Side-chain edits to a minibinder for a hemerythrin-like protein

The target is a hemerythrin-like domain-containing protein from an Ignavibacteriales bacterium, and the sequence used may be just one domain of it.

Target sequence: MTFIEITESEILNINTIDTQHIKIVELLNKLHDQLGAKFEEESKRLLIELKDTLREHFDTEEDLMKEHKYVNYFSHKLEHDRFFNKVKSYITEVDRGKIKLDLEFLKSAKRWFFNHFTLNDKKCAEFLLSKGVTH

The binder, an 80-residue miniprotein, starts as: NLYEEAERLRDRFARLADEFQPISDEDFDKIFPLYERYYRIYQRVMDADDDDDDDEELDEEFKRMIKILKRLIKMLKALQ

Backbone model:
């Protein structure tokens, strides 16, 4: 059973954003597969890749929102900033050996992803499409 | 404390920006330079090392952030 599935209802029809969403989901699924692994090196590598992918994805959306002066830029970016800092802090605690990768973080990230998609990304994508952004 | 006050103001600014929709392109251009000043401070604060000796400098950054956030909120209310 897959931890996170993207269906057609989660496709926004902006190619770069859709590709980045798929990659984020793939990374979360790989992290879920690492729960309880004997060695932590792969979990740590995947967490760093998730952070880097999130940074790239948030930059992509924020740059488009800024370019087109999206009215909800500020609230949408606030959600990005909060989640990105949560991920950074989590990675620091894992790297220091204070915690190990756990299911609660992954459930929280899954919840954040679908809530952020539903409450923020859908209307942002509709706006961007109305401006001719499809790539 | 200063962190909690900054968080409350960040949330309030974002909520007010959503309530005063639609913000015109001209109003966006008026707000955005001051927002960028806030964000540069936010980045410095969030990138600060836990082992930094300079808690007084960090407090001053939070005070600057709070001051700018209050100005941003005032700008949004004036656009009404």
């Amino acid at each position: 059973m897959t931890f996170i599935e993207i269906t057609e209802s989660e496709i926004l029809n902006i190619n770069t954003i859709d590709t980045q969403h798929i990659k984020i989901v793939e990374l979360l699924n790989k992290l879920h597969d690492q729960l309880g692994a004997k060695f932590e090196e792969e979990s740590k590598r995947l967490l760093i890749e998730l952070k880097d992918t999130l940074r790239e994805h948030f930059d992509t959306e924020e740059d488009l929102m800024k370019e087109h002066k999206y009215v909800n830029y500020f609230s949408h970016k606030l959600e990005h900033d909060r989640f990105f800092n949560k991920v950074k802090s989590y990675i620091t605690e894992v790297d220091r050996g204070k915690i190990k990768l756990d299911l609660e973080f992954l459930k929280s990230a899954k919840r954040w992803f679908f809530n952020h998609f539903t409450l923020n990304d859908k209307k942002c994508a509709e706006f961007l499409l109305s401006k001719g952004v499809t790539h | 404390n200063l962190y909690e006050e900054a968080e409350r103001l960040r949330d309030r600014f974002a909520r007010l920006a959503d309530e005063f929709q639609p913000i015109s392109d001209e109003d966006f251009d008026k707000i955005f330079p001051l927002y960028e000043r806030y964000y540069r401070i936010y980045q410095r604060v969030m990138d600060a090392d836990d082992d930094d000796d300079d808690d007084e400098e960090l407090d001053e950054e939070f005070k600057r952030m709070i001051k700018i956030l209050k100005r941003l909120i005032k700008m949004l209310k004036a656009l009404q």

The site on the target runs from helical Lys66 through a loop, Lys69 to Asn72, and along a helix bearing Tyr73, Phe74, Ser75, Lys77, Leu78, Asp81, Arg82, Asn85 and Lys88. The binder meets it with its first two helices and the loop between them. All structures here are computed, and each edit's effect is judged from a prediction of the interface, not from an experiment. Every variant is made from the best design so far and compared with it.

Problem. What follows from putting phenylalanine in place of Tyr42, on the binder's second helix?

Solution. The edit is predicted to impair binding greatly. Tyr42 packs against the target's Asp81 and hydrogen-bonds to its Asn85, whereas phenylalanine only grazes Asn85. The two side chains differ by a single hydroxyl, which suggests that this group anchors the ring to a polar stretch of the target.

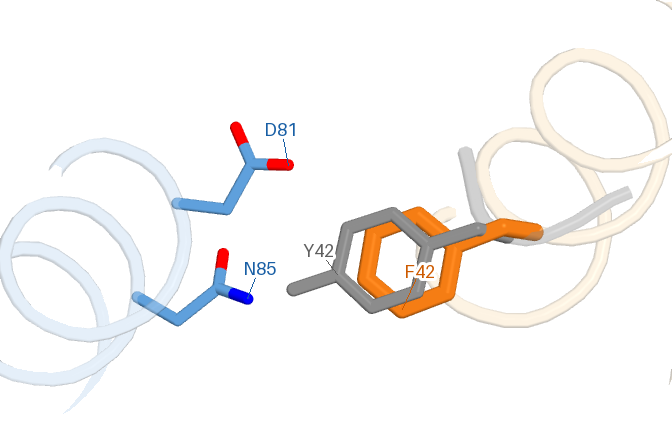
Phenylalanine in place of Tyr42 near the target's Asp81 and Asn85, with the old side chain gray, the new one orange and target residues blue. These views use one predicted model apiece and draw its polar contacts as dashes; only those that persist from model to model count as bonds in the text.

Problem. How does a variant fare with asparagine in place of Asp11, on the first helix?

Solution. It ranks about the same, and the starting design stays. A salt bridge to the target's Arg82 becomes a hydrogen bond to the same residue. A neutral polar partner seems adequate here, perhaps because the binder's Glu7 still offers Arg82 a negative charge.

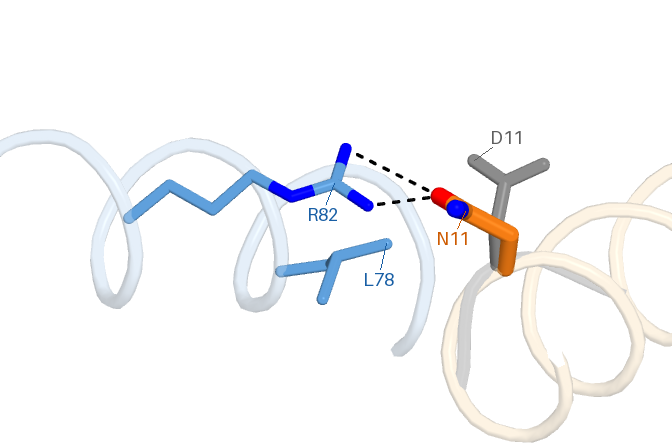
Asparagine in place of Asp11, with the target's Leu78 and Arg82.

Problem. What is the effect of alanine in place of Phe32, on the second helix?

Solution. The predicted effect is strongly negative. Phe32 lies against the target's Lys66, Tyr73 and Phe74, but alanine reaches only Phe74. The binder's Tyr35 also loses its hold on Tyr73. The large ring probably fills space in an aromatic cluster that a methyl group leaves empty.

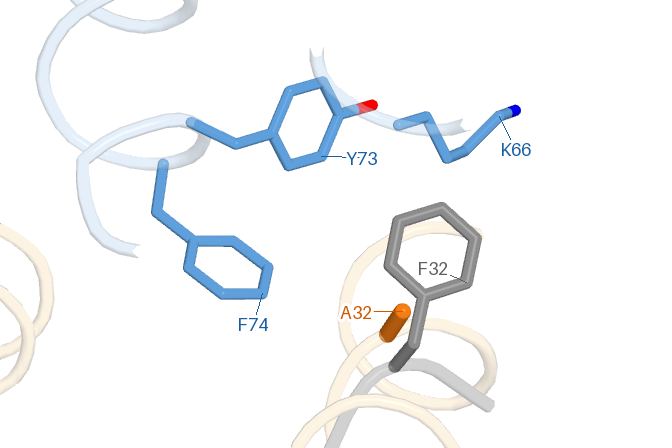
Alanine in place of Phe32, with the target's Lys66, Tyr73 and Phe74.

Problem. Suppose the first helix carries glutamine in place of Ala14. How does the variant rank?

Solution. It ranks far lower. Ala14 sits against the target's Ser75, and with glutamine the complex cannot be modelled with confidence, so no new contacts can be described. One plausible inference is that the helices approach too closely here to admit a long side chain.

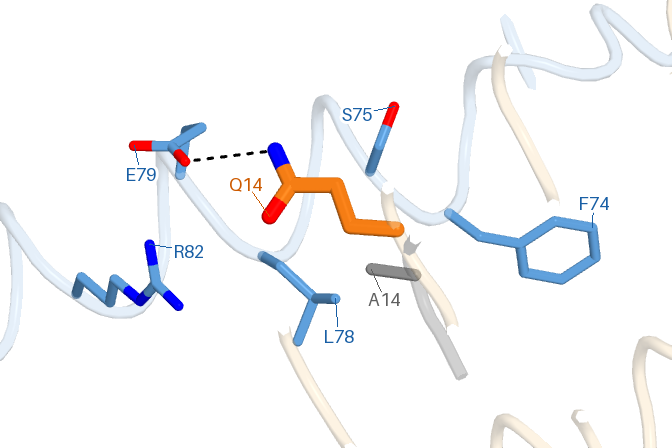
Glutamine in place of Ala14, with the target's Phe74, Ser75, Leu78, Glu79 and Arg82.

Problem. What happens with phenylalanine in place of Tyr35, on the second helix?

Solution. Binding is predicted to be greatly impaired. Tyr35 packs against the target's Tyr73, Phe74 and Lys77, and phenylalanine keeps these contacts while adding Leu78. Elsewhere the changes are mixed: the binder's Tyr39 gains packing on the target's Asp81, while Tyr42 loses it. The missing hydroxyl may matter, but the contacts do not explain so large a drop.

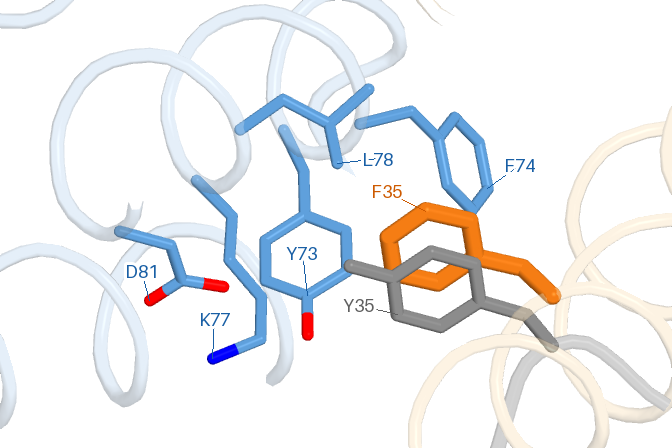
Phenylalanine in place of Tyr35, with the target's Tyr73, Phe74, Lys77, Leu78 and Asp81.

Problem. How does glutamine in place of Asp25, early in the second helix, compare?

Solution. This variant ranks lower. Both side chains rest against the target's Lys69, so packing does not account for the difference. Aspartate may help through general attraction to the positive lysine, even without forming a salt bridge.

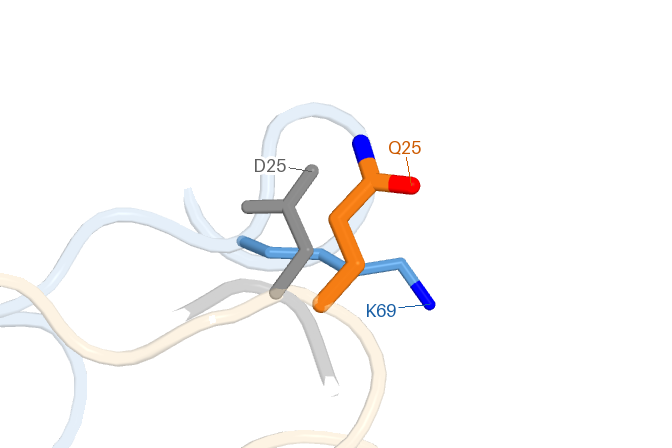
Glutamine in place of Asp25, with the target's Lys69.

Problem. What does methionine in place of Phe13, on the first helix, do?

Solution. The predicted effect is neutral, and the edit is not kept. Methionine packs against the target's Phe74 as phenylalanine does. The binder's Arg10 and Tyr39 gain contacts with the target's Asp81, and its Phe28 loses one with Tyr73, to no net benefit. A flexible nonpolar chain can apparently stand in for the ring.

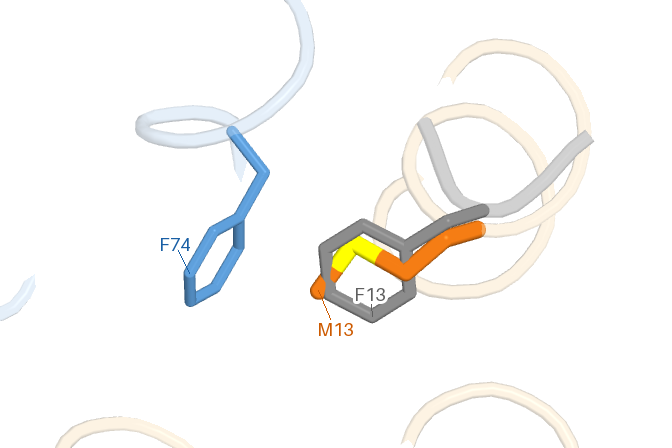
Methionine in place of Phe13, with the target's Phe74.

Problem. And what of tryptophan in place of Phe13?

Solution. The variant ranks far lower. Tryptophan still touches the target's Phe74, but the binder's neighboring Ala17 no longer packs there. Since phenylalanine and methionine both fit, the likely trouble is the bulk of the rigid double ring.

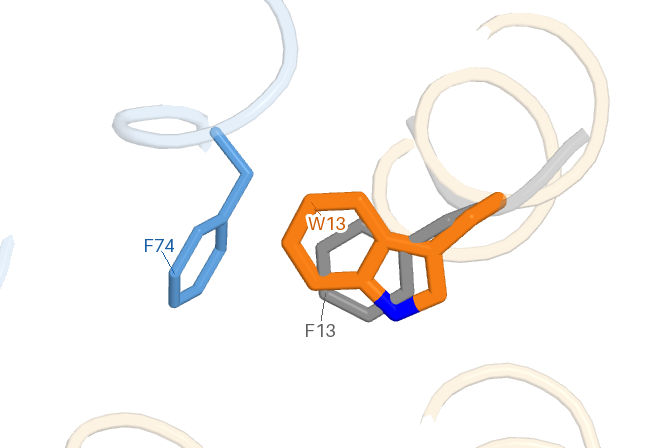
Tryptophan in place of Phe13, with the target's Phe74.

Problem. How does the design respond to glutamate in place of Asp11, on the first helix?

Solution. The edit is predicted to improve binding, and this variant becomes the best design so far. Glutamate keeps the salt bridge to the target's Arg82 and also packs against Leu78. The binder's Arg10 gains a salt bridge to the target's Asp81 and no longer sits close to the like-charged Arg82, while Ala14 gains contact with the target's Phe74. Because the equally short aspartate and asparagine perform alike, the extra reach may be what helps.

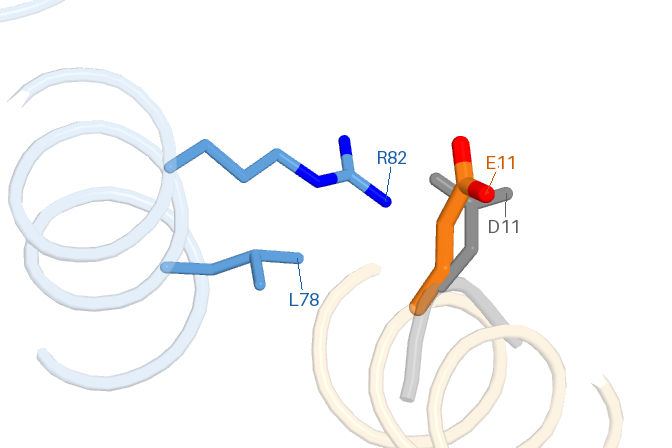
Glutamate in place of Asp11, with the target's Leu78 and Arg82.

Problem. With Glu11 carried forward, what comes of aspartate in place of Tyr39, on the second helix?

Solution. The predicted effect is positive, so the best design so far now holds both Glu11 and Asp39. Tyr39 packs against and hydrogen-bonds to the target's Lys77 and Asp81. Aspartate exchanges all this for a salt bridge to Lys77, and the binder's Gln43 picks up a hydrogen bond to Asp81. These gains appear to outweigh two new like-charge approaches, the binder's Asp39 to the target's Asp81 and the binder's Arg10 to the target's Lys77. Glu11 also loses its packing on Leu78.

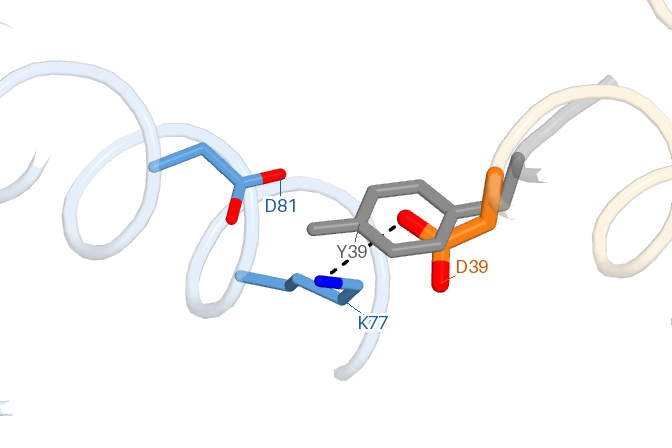
Aspartate in place of Tyr39, with the target's Lys77 and Asp81.

Problem. Where does a variant rank with threonine in place of Ala17, on the first helix?

Solution. It ranks about level and is not adopted. Ala17 now only brushes the target's Val71 and Phe74, while threonine packs against Phe74. A salt bridge from the binder's Glu36 to the target's Lys66 disappears, possibly offsetting that gain.

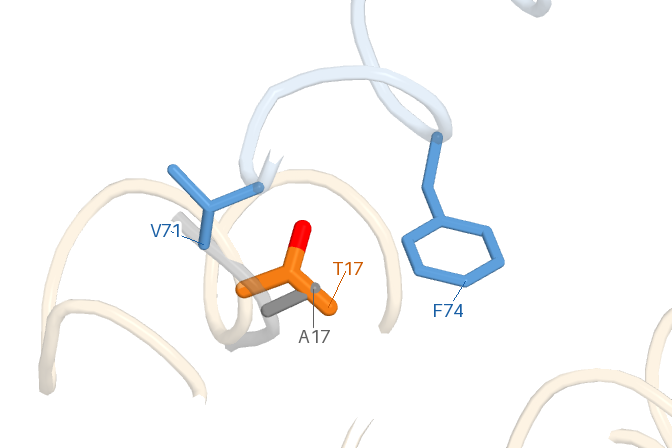
Threonine in place of Ala17, with the target's Val71 and Phe74.

Problem. What results from proline in place of Gln21, in the binder's connecting loop?

Solution. Predicted binding is essentially unchanged, and Gln21 stays. Glutamine rests on the target's Val71, whereas proline makes no consistent contact. That touch seems dispensable, perhaps because the binder's Ile23 also covers Val71.

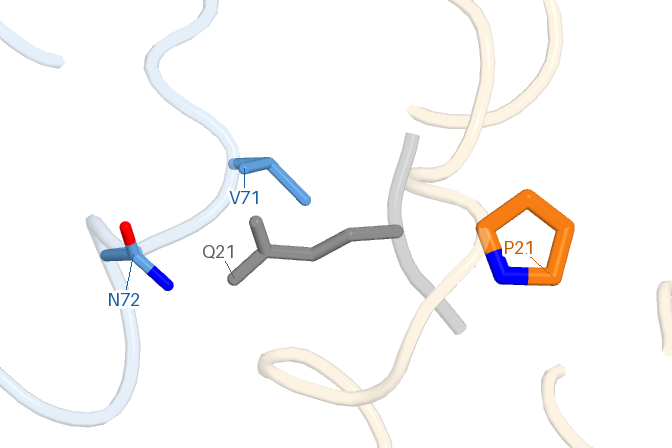
Proline in place of Gln21, with the target's Val71 and Asn72.

Problem. What is predicted for phenylalanine in place of Tyr3, near the start of the first helix?

Solution. The effect is negligible, and the edit is set aside. Neither side chain makes lasting contact with the target, so this hydroxyl, unlike that of the binder's Tyr42, has no interface bond to lose.

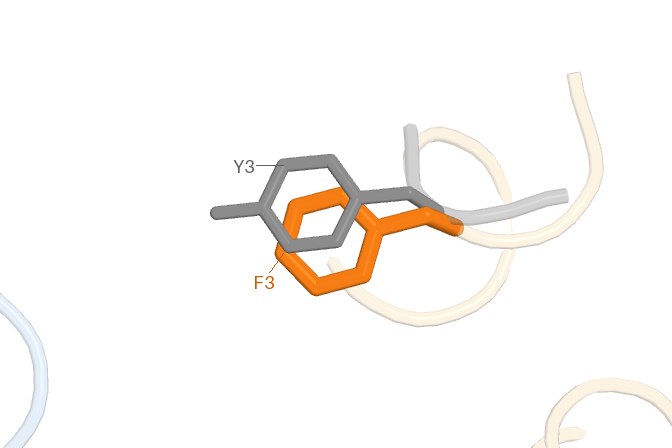
Phenylalanine in place of Tyr3, with no target residue close enough to be drawn.

Problem. How does methionine in place of Tyr35, on the second helix, fare?

Solution. It is predicted to impair binding severely. Of tyrosine's contacts with the target's Tyr73, Phe74 and Lys77, methionine keeps only Phe74. The binder shifts on the target, and its Arg10 leaves the target's Asp81 for Glu79, coming close to the like-charged Arg82. Tyrosine may therefore help set the register of the whole interface.

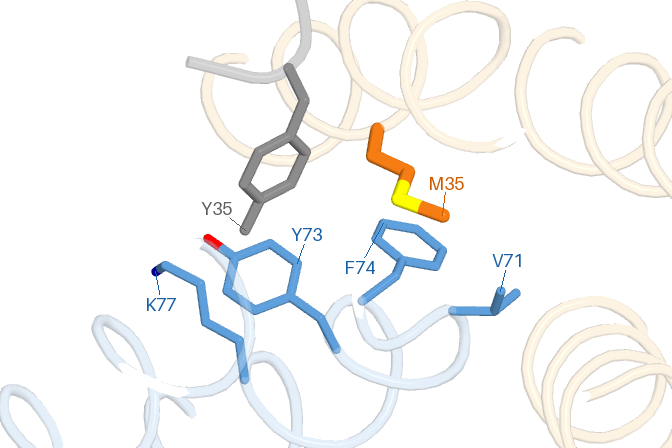
Methionine in place of Tyr35, with the target's Val71, Tyr73, Phe74 and Lys77.

Problem. What does glutamate in place of Arg10, on the first helix, bring about?

Solution. The predicted effect is negative. Arg10 packs on the target's Leu78 and forms a salt bridge with Asp81, though it lies near the positive Lys77. Glutamate keeps the Leu78 contact but brings a negative charge up to Asp81, and the binder's Gln43 loses its hydrogen bond there. With the binder's Asp39 already close by, this spot probably collects too much negative charge.

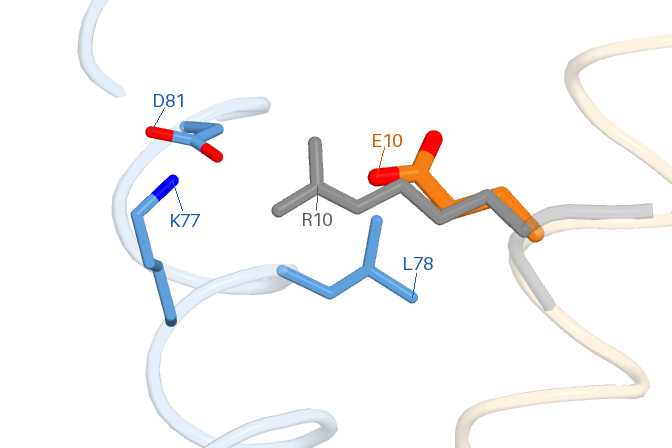
Glutamate in place of Arg10, with the target's Lys77, Leu78 and Asp81.

Problem. How does isoleucine in place of Tyr35, on the second helix, compare?

Solution. The variant ranks far lower. Isoleucine packs against the target's Tyr73 and Phe74 but misses Lys77. The binder's Phe28 also loses contact with the target's Phe74, although its Tyr38 and Leu69 gain it. Phenylalanine, methionine and isoleucine all fall well short here, which suggests that nonpolar bulk is not enough and that the hydroxyl-bearing ring matters.

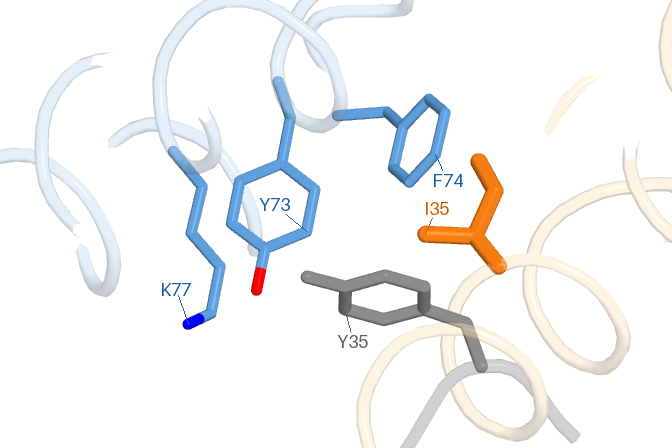
Isoleucine in place of Tyr35, with the target's Tyr73, Phe74 and Lys77.

The best design overall has glutamate in place of Asp11 and aspartate in place of Tyr39. It ranks far higher than the start, and its interface is predicted with confidence.

Final sequence: NLYEEAERLRERFARLADEFQPISDEDFDKIFPLYERYDRIYQRVMDADDDDDDDEELDEEFKRMIKILKRLIKMLKALQ

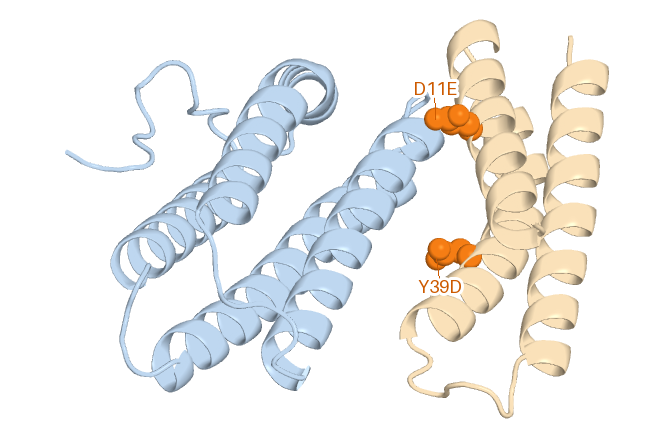
The whole final complex, with the target pale blue, the binder pale orange and the side chains that differ from the start as orange spheres.

For this target, the predictions favor a closely fitted nonpolar patch around its Tyr73 and Phe74. On the binder, that means a large ring at position 32, tyrosine at 35, phenylalanine or methionine at 13, and a small residue such as alanine at 14. Around that patch they favor matched polar partners: the binder's Glu11 for the target's Arg82, Asp39 for Lys77, Arg10 for Asp81, Tyr42 for Asn85 and Asp25 near Lys69. Binder positions 3, 17 and 21 tolerate the edits tried. The predictions argue against removing the hydroxyl at 35 or 42, shrinking 32, crowding 13 or 14, neutralizing 25 and reversing the charge at 10.